Mutations in a nanobody against an orphan protein from Pseudoalteromonas

Target, the Pseudoalteromonas orphan protein: MTDNFKILDDLTKEINEGAGYHNLPIELLMTPDFIKTHSCFTDFECLLLSSRLKDKYTTNSDLYSSAEWDLFISKNTNVNSWRELRIKAAIIYVKSRLPHQL

Starting nanobody: QVQLVESGGGMVQPGGSLRLSCAASGFTFSEYYMSWVRRAPGKGPEWVSYILPDPDISDYADSVKGRFTISRDNAKNTLYLQMNSLKPEDTALYYCAREEEPTAPKPTWIWGQGTQVTVSS

Predicted structure:
């Protein structure tokens, strides 16, 4: 059994479930530099854990679509909603994916 | 299987307008950011515009800002490019594009066959 394939598949599934955008994975969008620019936290894991919401939801997708998460983001970052935070990060990510001379 | 089919190209005089369409199938269109890319005769590909799954969020190459408008209809799985005030330098084969795999370390792209736009007197 190749447990490495299961672990990688689980991580890929978690990324896709958490983003709401299939080609904009949340864990790749929410870099440490981005999180430091928009909050007092050092990285996304610290932001997520400080919410104390992780254990209340079965999946990251359920958590990230919740009103509790949206409120937490609005109070603990410099943007007004989870959607706004994701869009700002998505613009940076997309620019990094496009070739200079696409 | 993923398919992208561009249409709406043609011949137009300078100052004219065209509207390109891209019919998407084989994937959840509403969940992907999409791009328009063009290839002029004898030149490499040039990025034109992108649009996020959120249709209000888009951006453009400087050469087309103010003249071109990207849009999408997620219910119809269709991407659009409205091209106004066309110039001879806009002559190119226009492709719609989707990134193949977002988790890959280097991006690769899925393209349609393209639709030809020719701007000449």
């Amino acid at each position: 059994m190749t447990d490495n394939f299961k672990i990688l598949d689980d991580l890929t599934k978690e990324i896709n479930e958490g983003a709401g955008y299939h080609n904009l994975p949340i864990e790749l969008l929410m870099t440490p530099d981005f999180i430091k620019t928009h909050s007092c936290f050092t990285d996304f894991e610290c932001l997520l854990l400080s919410s104390r919401l992780k254990d209340k939801y079965t999946t990251n997708s359920d958590l990230y679509s919740s009103a509790e998460w949206d409120l937490f983001i609005s109070k603990n970052t410099n943007v007004n909603s989870w959607r706004e935070l994701r869009i700002k990060a998505a613009i940076i990510y997309v620019k990094s994916r496009l070739p200079h001379q696409l | 299987q993923v398919q992208l089919v561009e249409s709406g190209g043609g011949m137009v005089q300078p100052g004219g307008s065209l509207r390109l369409s891209c019919a998407a199938s084989g994937f959840t269109f509403s969940e992907y950011y999409m791009s328009w890319v063009r290839r002029a005769p004898g030149k490499g590909p040039e990025w034109v515009s992108y649009i996020l799954p959120d249709p209000d969020i888009s951006d453009y190459a400087d050469s087309v800002k103010g003249r071109f408008t990207i849009s999408r209809d997620n219910a119809k799985n269709t991407l659009y490019l409205q091209m106004n005030s066309l110039k001879p330098e806009d002559t190119a084969l226009y492709y719609c594009a989707r990134e193949e795999e977002p988790t890959a370390p280097k991006p690769t792209w899925i393209w349609g066959q393209g639709t030809q736009v020719t701007v000449s007197s």

The site comprised a target loop around Y21 and H22, a helical stretch from R83 to R97, and the following loop carrying L98 and L102. The nanobody met it with all three complementarity-determining regions (CDRs) and framework residues V37, P45 and W47. Numbering is sequential along each chain and follows no antibody scheme.

All structures and binding outcomes were predicted, and none was measured. Each trial mutated the parent, meaning the best nanobody so far, and only improvements were carried forward.

Trial 1 changed K to W at position 106, and predicted binding was severely impaired. In CDR3, K106 had only grazed target R97, yet the variant could not be placed reliably on the target. So slight a contact did not explain the loss.

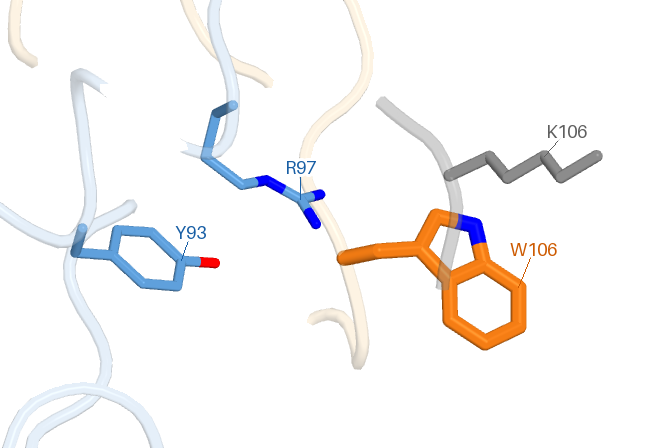
K to W at position 106 on the parent's pose, with the old side chain gray, the new one orange and target Y93 and R97 blue. Each close-up shows one of several predicted models, with close polar atoms joined by dashes; the text goes by what most predictions agree on, which may be fewer bonds.

In trial 2, with Y to K at position 50, the modelled interaction was far weaker than the parent's. Y50 in CDR2 had rested against target V94, K95 and L98, and no dependable complex emerged with lysine. A positive charge probably suited neither the hydrophobic patch nor the neighbouring target lysine.

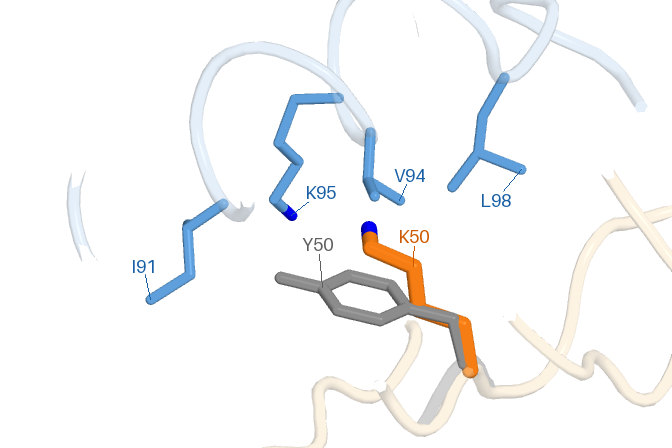
Y to K at position 50 on the parent's pose, with target V94, K95 and L98.

Trial 3 swapped Y to M at position 32, leaving a nanobody expected to bind much like the parent. This CDR1 residue traded packing against target H22 for target N23. Elsewhere, W47 reached target P99 and E99 hydrogen-bonded to target Y93, while Y50 left target K95, changes that may have balanced out.

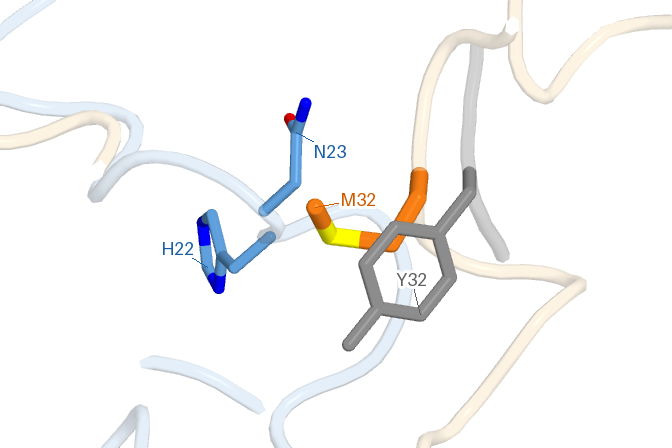
Y to M at position 32, with target H22 and N23.

Under Y to L at position 33, in trial 4, computed binding was greatly impaired. Y33 in CDR1 had lain against target V94, and the variant had no reliable placement. Leucine is hydrophobic too, so the ring's size or shape probably mattered.

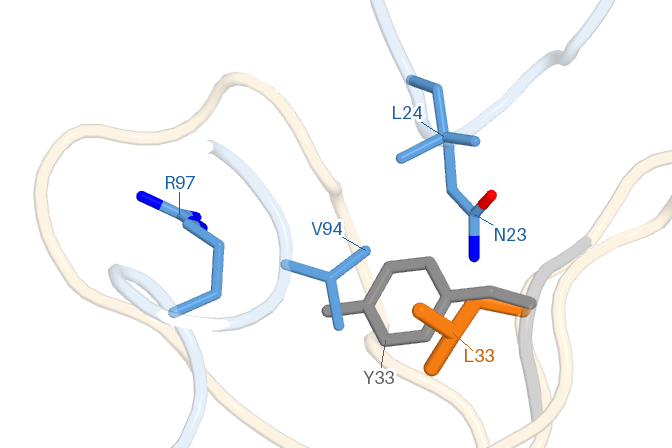
Y to L at position 33 on the parent's pose, with target L24, V94 and R97.

In trial 5, S to Y at position 35 gave a weaker predicted interaction than the parent's. S35 in CDR1 had just brushed target L98. The variant's binding geometry was uncertain, but a bulky ring may have lacked room there.

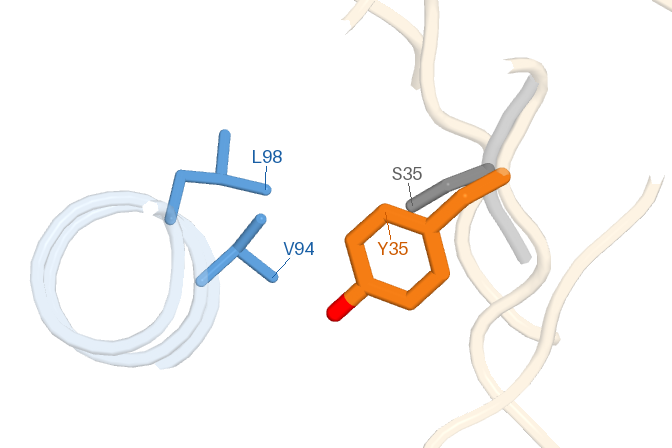
S to Y at position 35, with target V94 and L98.

Trial 6 swapped D to E at position 54, producing a stronger predicted binder. D54 in CDR2 had formed a salt bridge with target R83, whereas the longer glutamate paired with target R86 and lay against target I87. Binder D56 took over the bridge to target R83, P102 gained packing on target L24, and Y50 lost its contact with target K95. Engaging both arginines may have helped, and this variant became the parent.

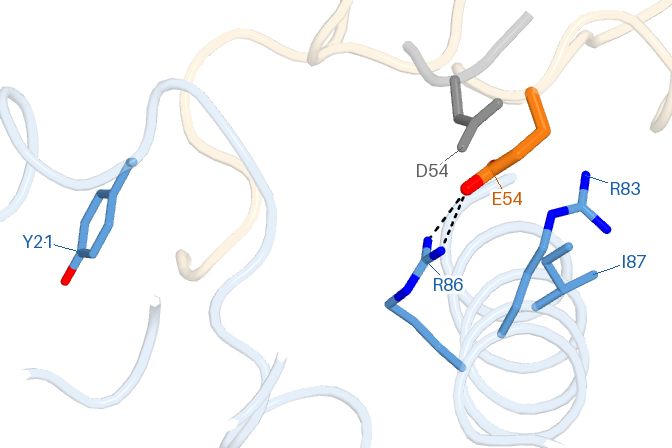
D to E at position 54, with target R83, R86 and I87.

Predicted binding was preserved in trial 7 under E to D at position 101. Either acid at this CDR3 position made only marginal contact with target R97, so shortening the side chain apparently cost little.

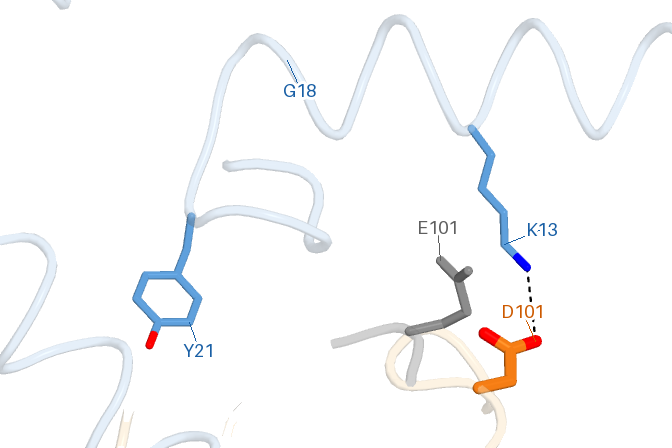
E to D at position 101, with target K13, G18 and Y21.

Trial 8 combined E to D at position 100, E to D at position 101 and P to Q at position 105, and the modelled interaction was stronger than the parent's. Position 100 still had no consistent target contact, and position 101 still only skimmed target R97. Q105 made a backbone hydrogen bond to that arginine, which proline had scarcely reached. E31 also gained packing on target H22, and E99 a hydrogen bond to target Y93. Removing proline may have let CDR3 settle, but no single mutation could be credited. All three were carried forward.

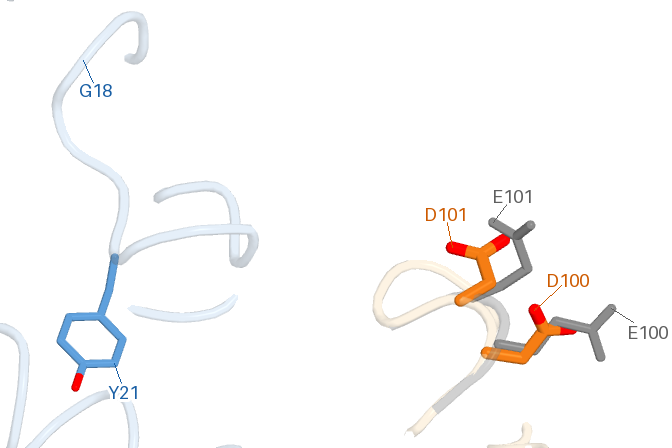
E to D at positions 100 and 101, with target G18 and Y21.

Swapping P to I at position 102 in trial 9 left predicted binding level with the new parent's. Isoleucine kept proline's packing on target L24 and Y93 and its backbone hydrogen bond to the latter, adding another to target R97. The nanobody shifted, with L52 meeting target V94 and E99 losing its bond to target Y93, perhaps an even exchange.

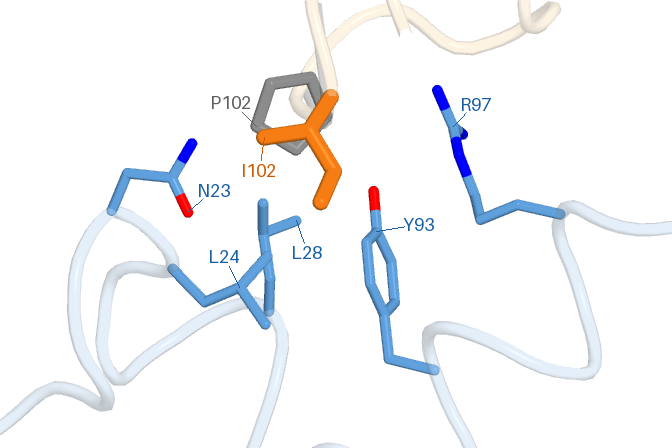
P to I at position 102, with target L24, Y93 and R97.

In trial 10, computed binding was preserved under E to Y at position 31. E31 in CDR1 had both packed against and hydrogen-bonded to target H22. Tyrosine kept only the packing, suggesting that the hydrogen bond was dispensable.

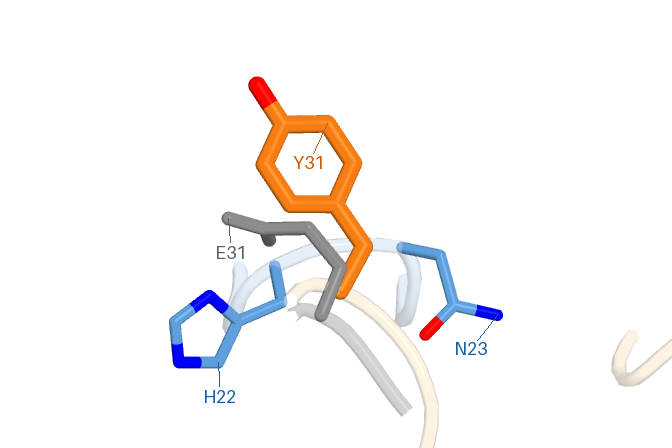
E to Y at position 31, with target H22 and N23.

In trial 11, with E to L at position 54, the predicted interaction was far weaker. In the current parent, E54 lay against target Y21 and hydrogen-bonded to it, whereas leucine hardly reached it. P55 also replaced I57 against target I87. A nonpolar side chain probably fitted poorly near the target's tyrosine hydroxyl and arginines.

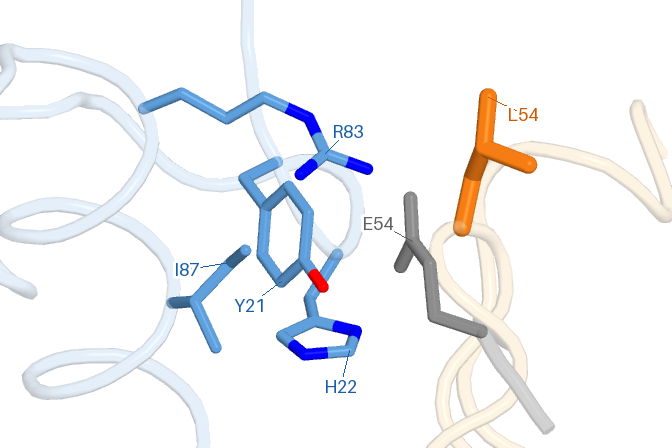
E to L at position 54, with target Y21, R83 and I87.

Trial 12 swapped Y to M at position 50 and yielded a much weaker modelled binder. Methionine kept target V94 and added target I91, but gave up target K95 and L98. New contacts, including a salt bridge from E54 to target R86, came with losses between P53 and target H22, E99 and target Y93, and Q105 and target R97. As with lysine, a flexible chain seemed a poor substitute for the ring.

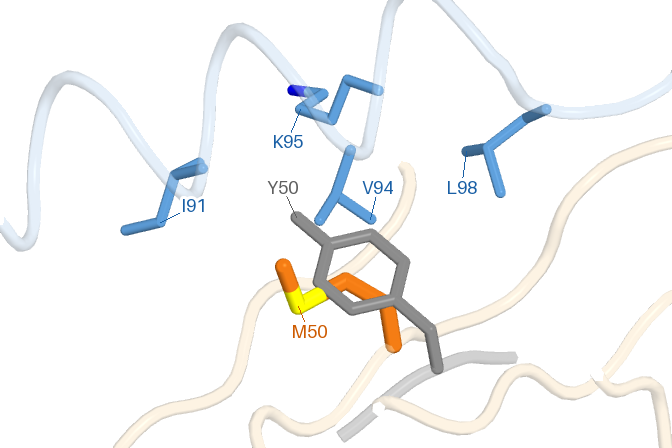
Y to M at position 50, with target I91, V94, K95 and L98.

Under E to L at position 31, in trial 13, predicted binding was maintained. Leucine, like tyrosine, rested against target H22 without the hydrogen bond, again suggesting that packing sufficed.

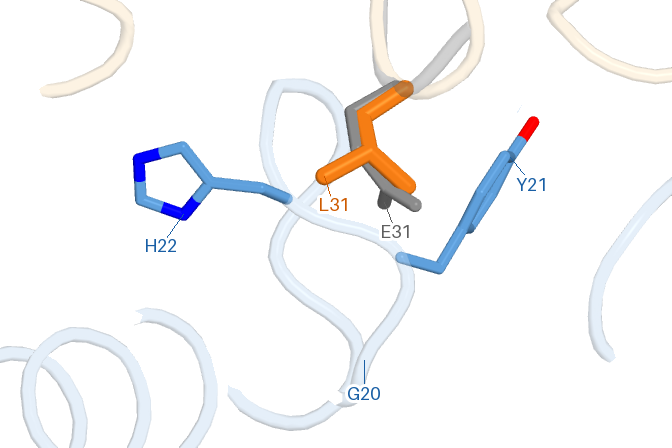
E to L at position 31, with the parent overlaid on the variant's pose beside target Y21 and H22.

In trial 14, A to V at position 104 made the computed interaction far weaker than the parent's. The backbone of A104 had hydrogen-bonded to target R97, but valine held no lasting contact. The nanobody moved, separating P53 from target H22 and breaking the bond between E99 and target Y93. The branched side chain may have distorted CDR3.

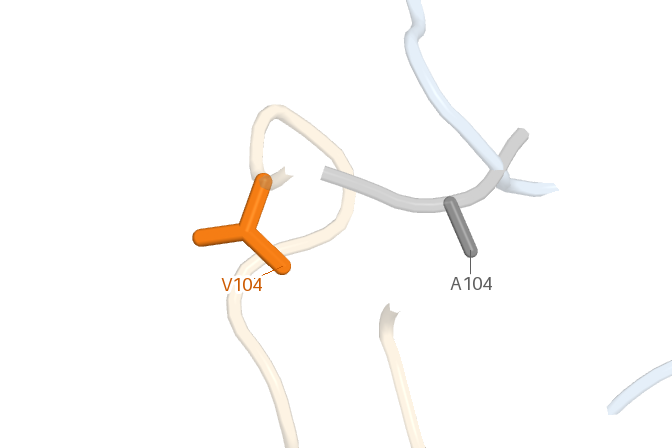
A to V at position 104, with the parent overlaid on the variant's pose.

Trial 15 swapped P to N at position 53, E to G at position 54 and P to L at position 102, giving a much weaker predicted binder. The original residues had engaged target Y21, H22, L24 and Y93, and the variant found no trustworthy placement. Removing prolines and adding glycine may have loosened the loops, although the effects could not be separated.

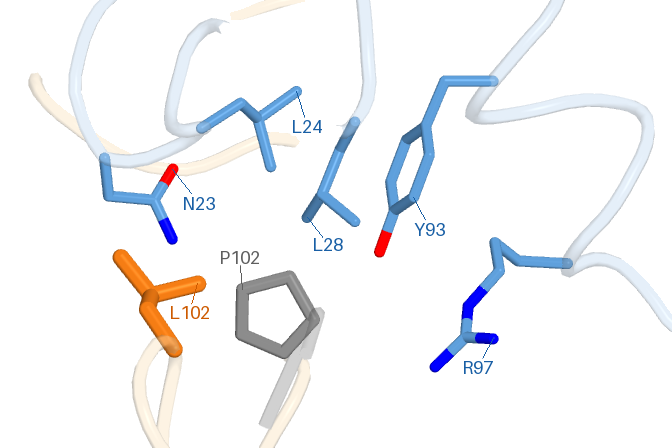
P to L at position 102 on the parent's pose, with target L24, Y93 and R97.

Trial 16 combined S to T at position 58, Q to P at position 105 and K to E at position 106, and modelled binding was severely impaired. S58 had lacked a steady target contact, while Q105 had made a backbone bond to target R97 and K106 had grazed it. The new complex was too uncertain to interpret. Proline may have cost that bond, but no mutation was isolated.

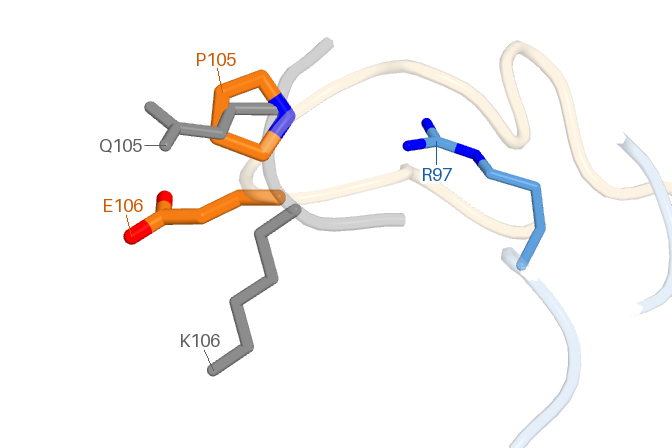
Q to P at position 105 and K to E at position 106 on the parent's pose, with target R97.

In trial 17, with W to Q at position 109, the expected interaction was far weaker than the parent's. W109 in CDR3 had packed against target L98, and the variant could not be positioned with confidence. The smaller, polar glutamine probably left that leucine poorly covered.

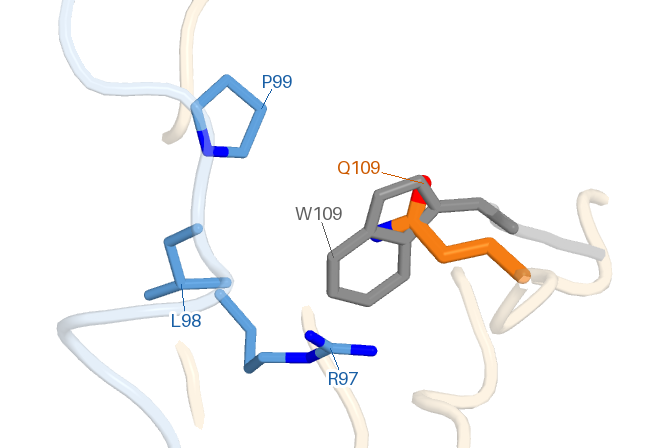
W to Q at position 109 on the parent's pose, with target R97, L98 and P99.

Swapping Y to E at position 50 in trial 18 produced a much weaker predicted binder. Tyrosine had covered target V94, K95 and L98, and glutamate gave no reliable complex despite its potential to pair with the lysine. With basic, acidic and neutral replacements all faring badly, loss of the ring was the likeliest common cause.

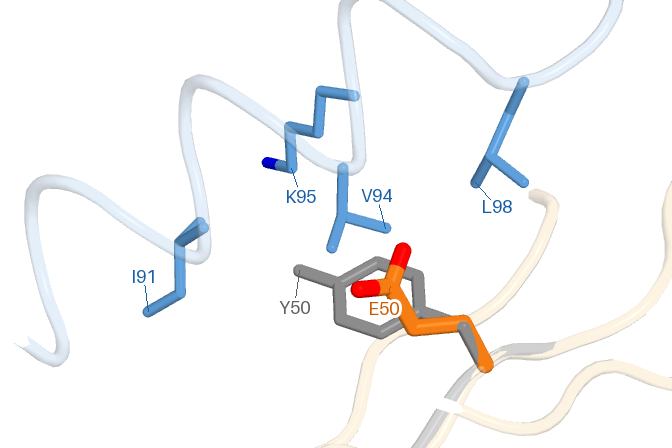
Y to E at position 50 on the parent's pose, with target V94, K95 and L98.

In trial 19, under E to D at position 54, predicted binding was improved, and the mutation was kept. Glutamate's packing and hydrogen bond with target Y21 gave way to a backbone hydrogen bond with that residue and a salt bridge to target R83. This reversed trial 6, suggesting that the preferred length of the acid depended on the intervening CDR3 mutations.

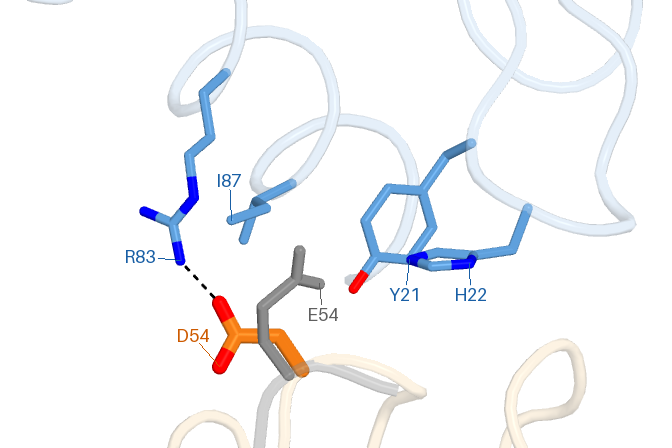
E to D at position 54, with target Y21 and R83.

The best design overall came from trial 19: QVQLVESGGGMVQPGGSLRLSCAASGFTFSEYYMSWVRRAPGKGPEWVSYILPDPDISDYADSVKGRFTISRDNAKNTLYLQMNSLKPEDTALYYCAREDDPTAQKPTWIWGQGTQVTVSS

It differed from the start only by E to D at positions 100 and 101 and P to Q at position 105. Its complex was confidently modelled, and its predicted binding was far better than the starting nanobody's.

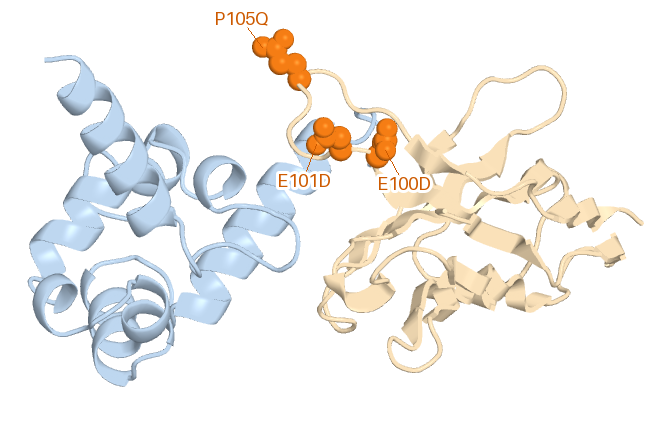
The final complex, with the target pale blue, the nanobody pale orange and side chains that differ from the start as orange spheres.

Overall, the predictions favored aromatic residues at binder positions 33, 50 and 109 over target V94 and L98. They also favored an acid at position 54 near target Y21 and R83, with aspartate preferred alongside the final CDR3. That loop did best with D100, D101 and Q105 together and a small A104, holding target R97 through backbone hydrogen bonds. Packing by W47, I57 and P107, and salt bridges from D59 to target K95 and E99 to target R97, persisted but were not tested by mutation. Binder positions 31, 32 and 102 tolerated the single replacements tried, all of which kept some packing. The predictions disfavored removing the aromatic rings at 33, 50 or 109, placing leucine at 54, and adding bulk at 35, 104 or 106.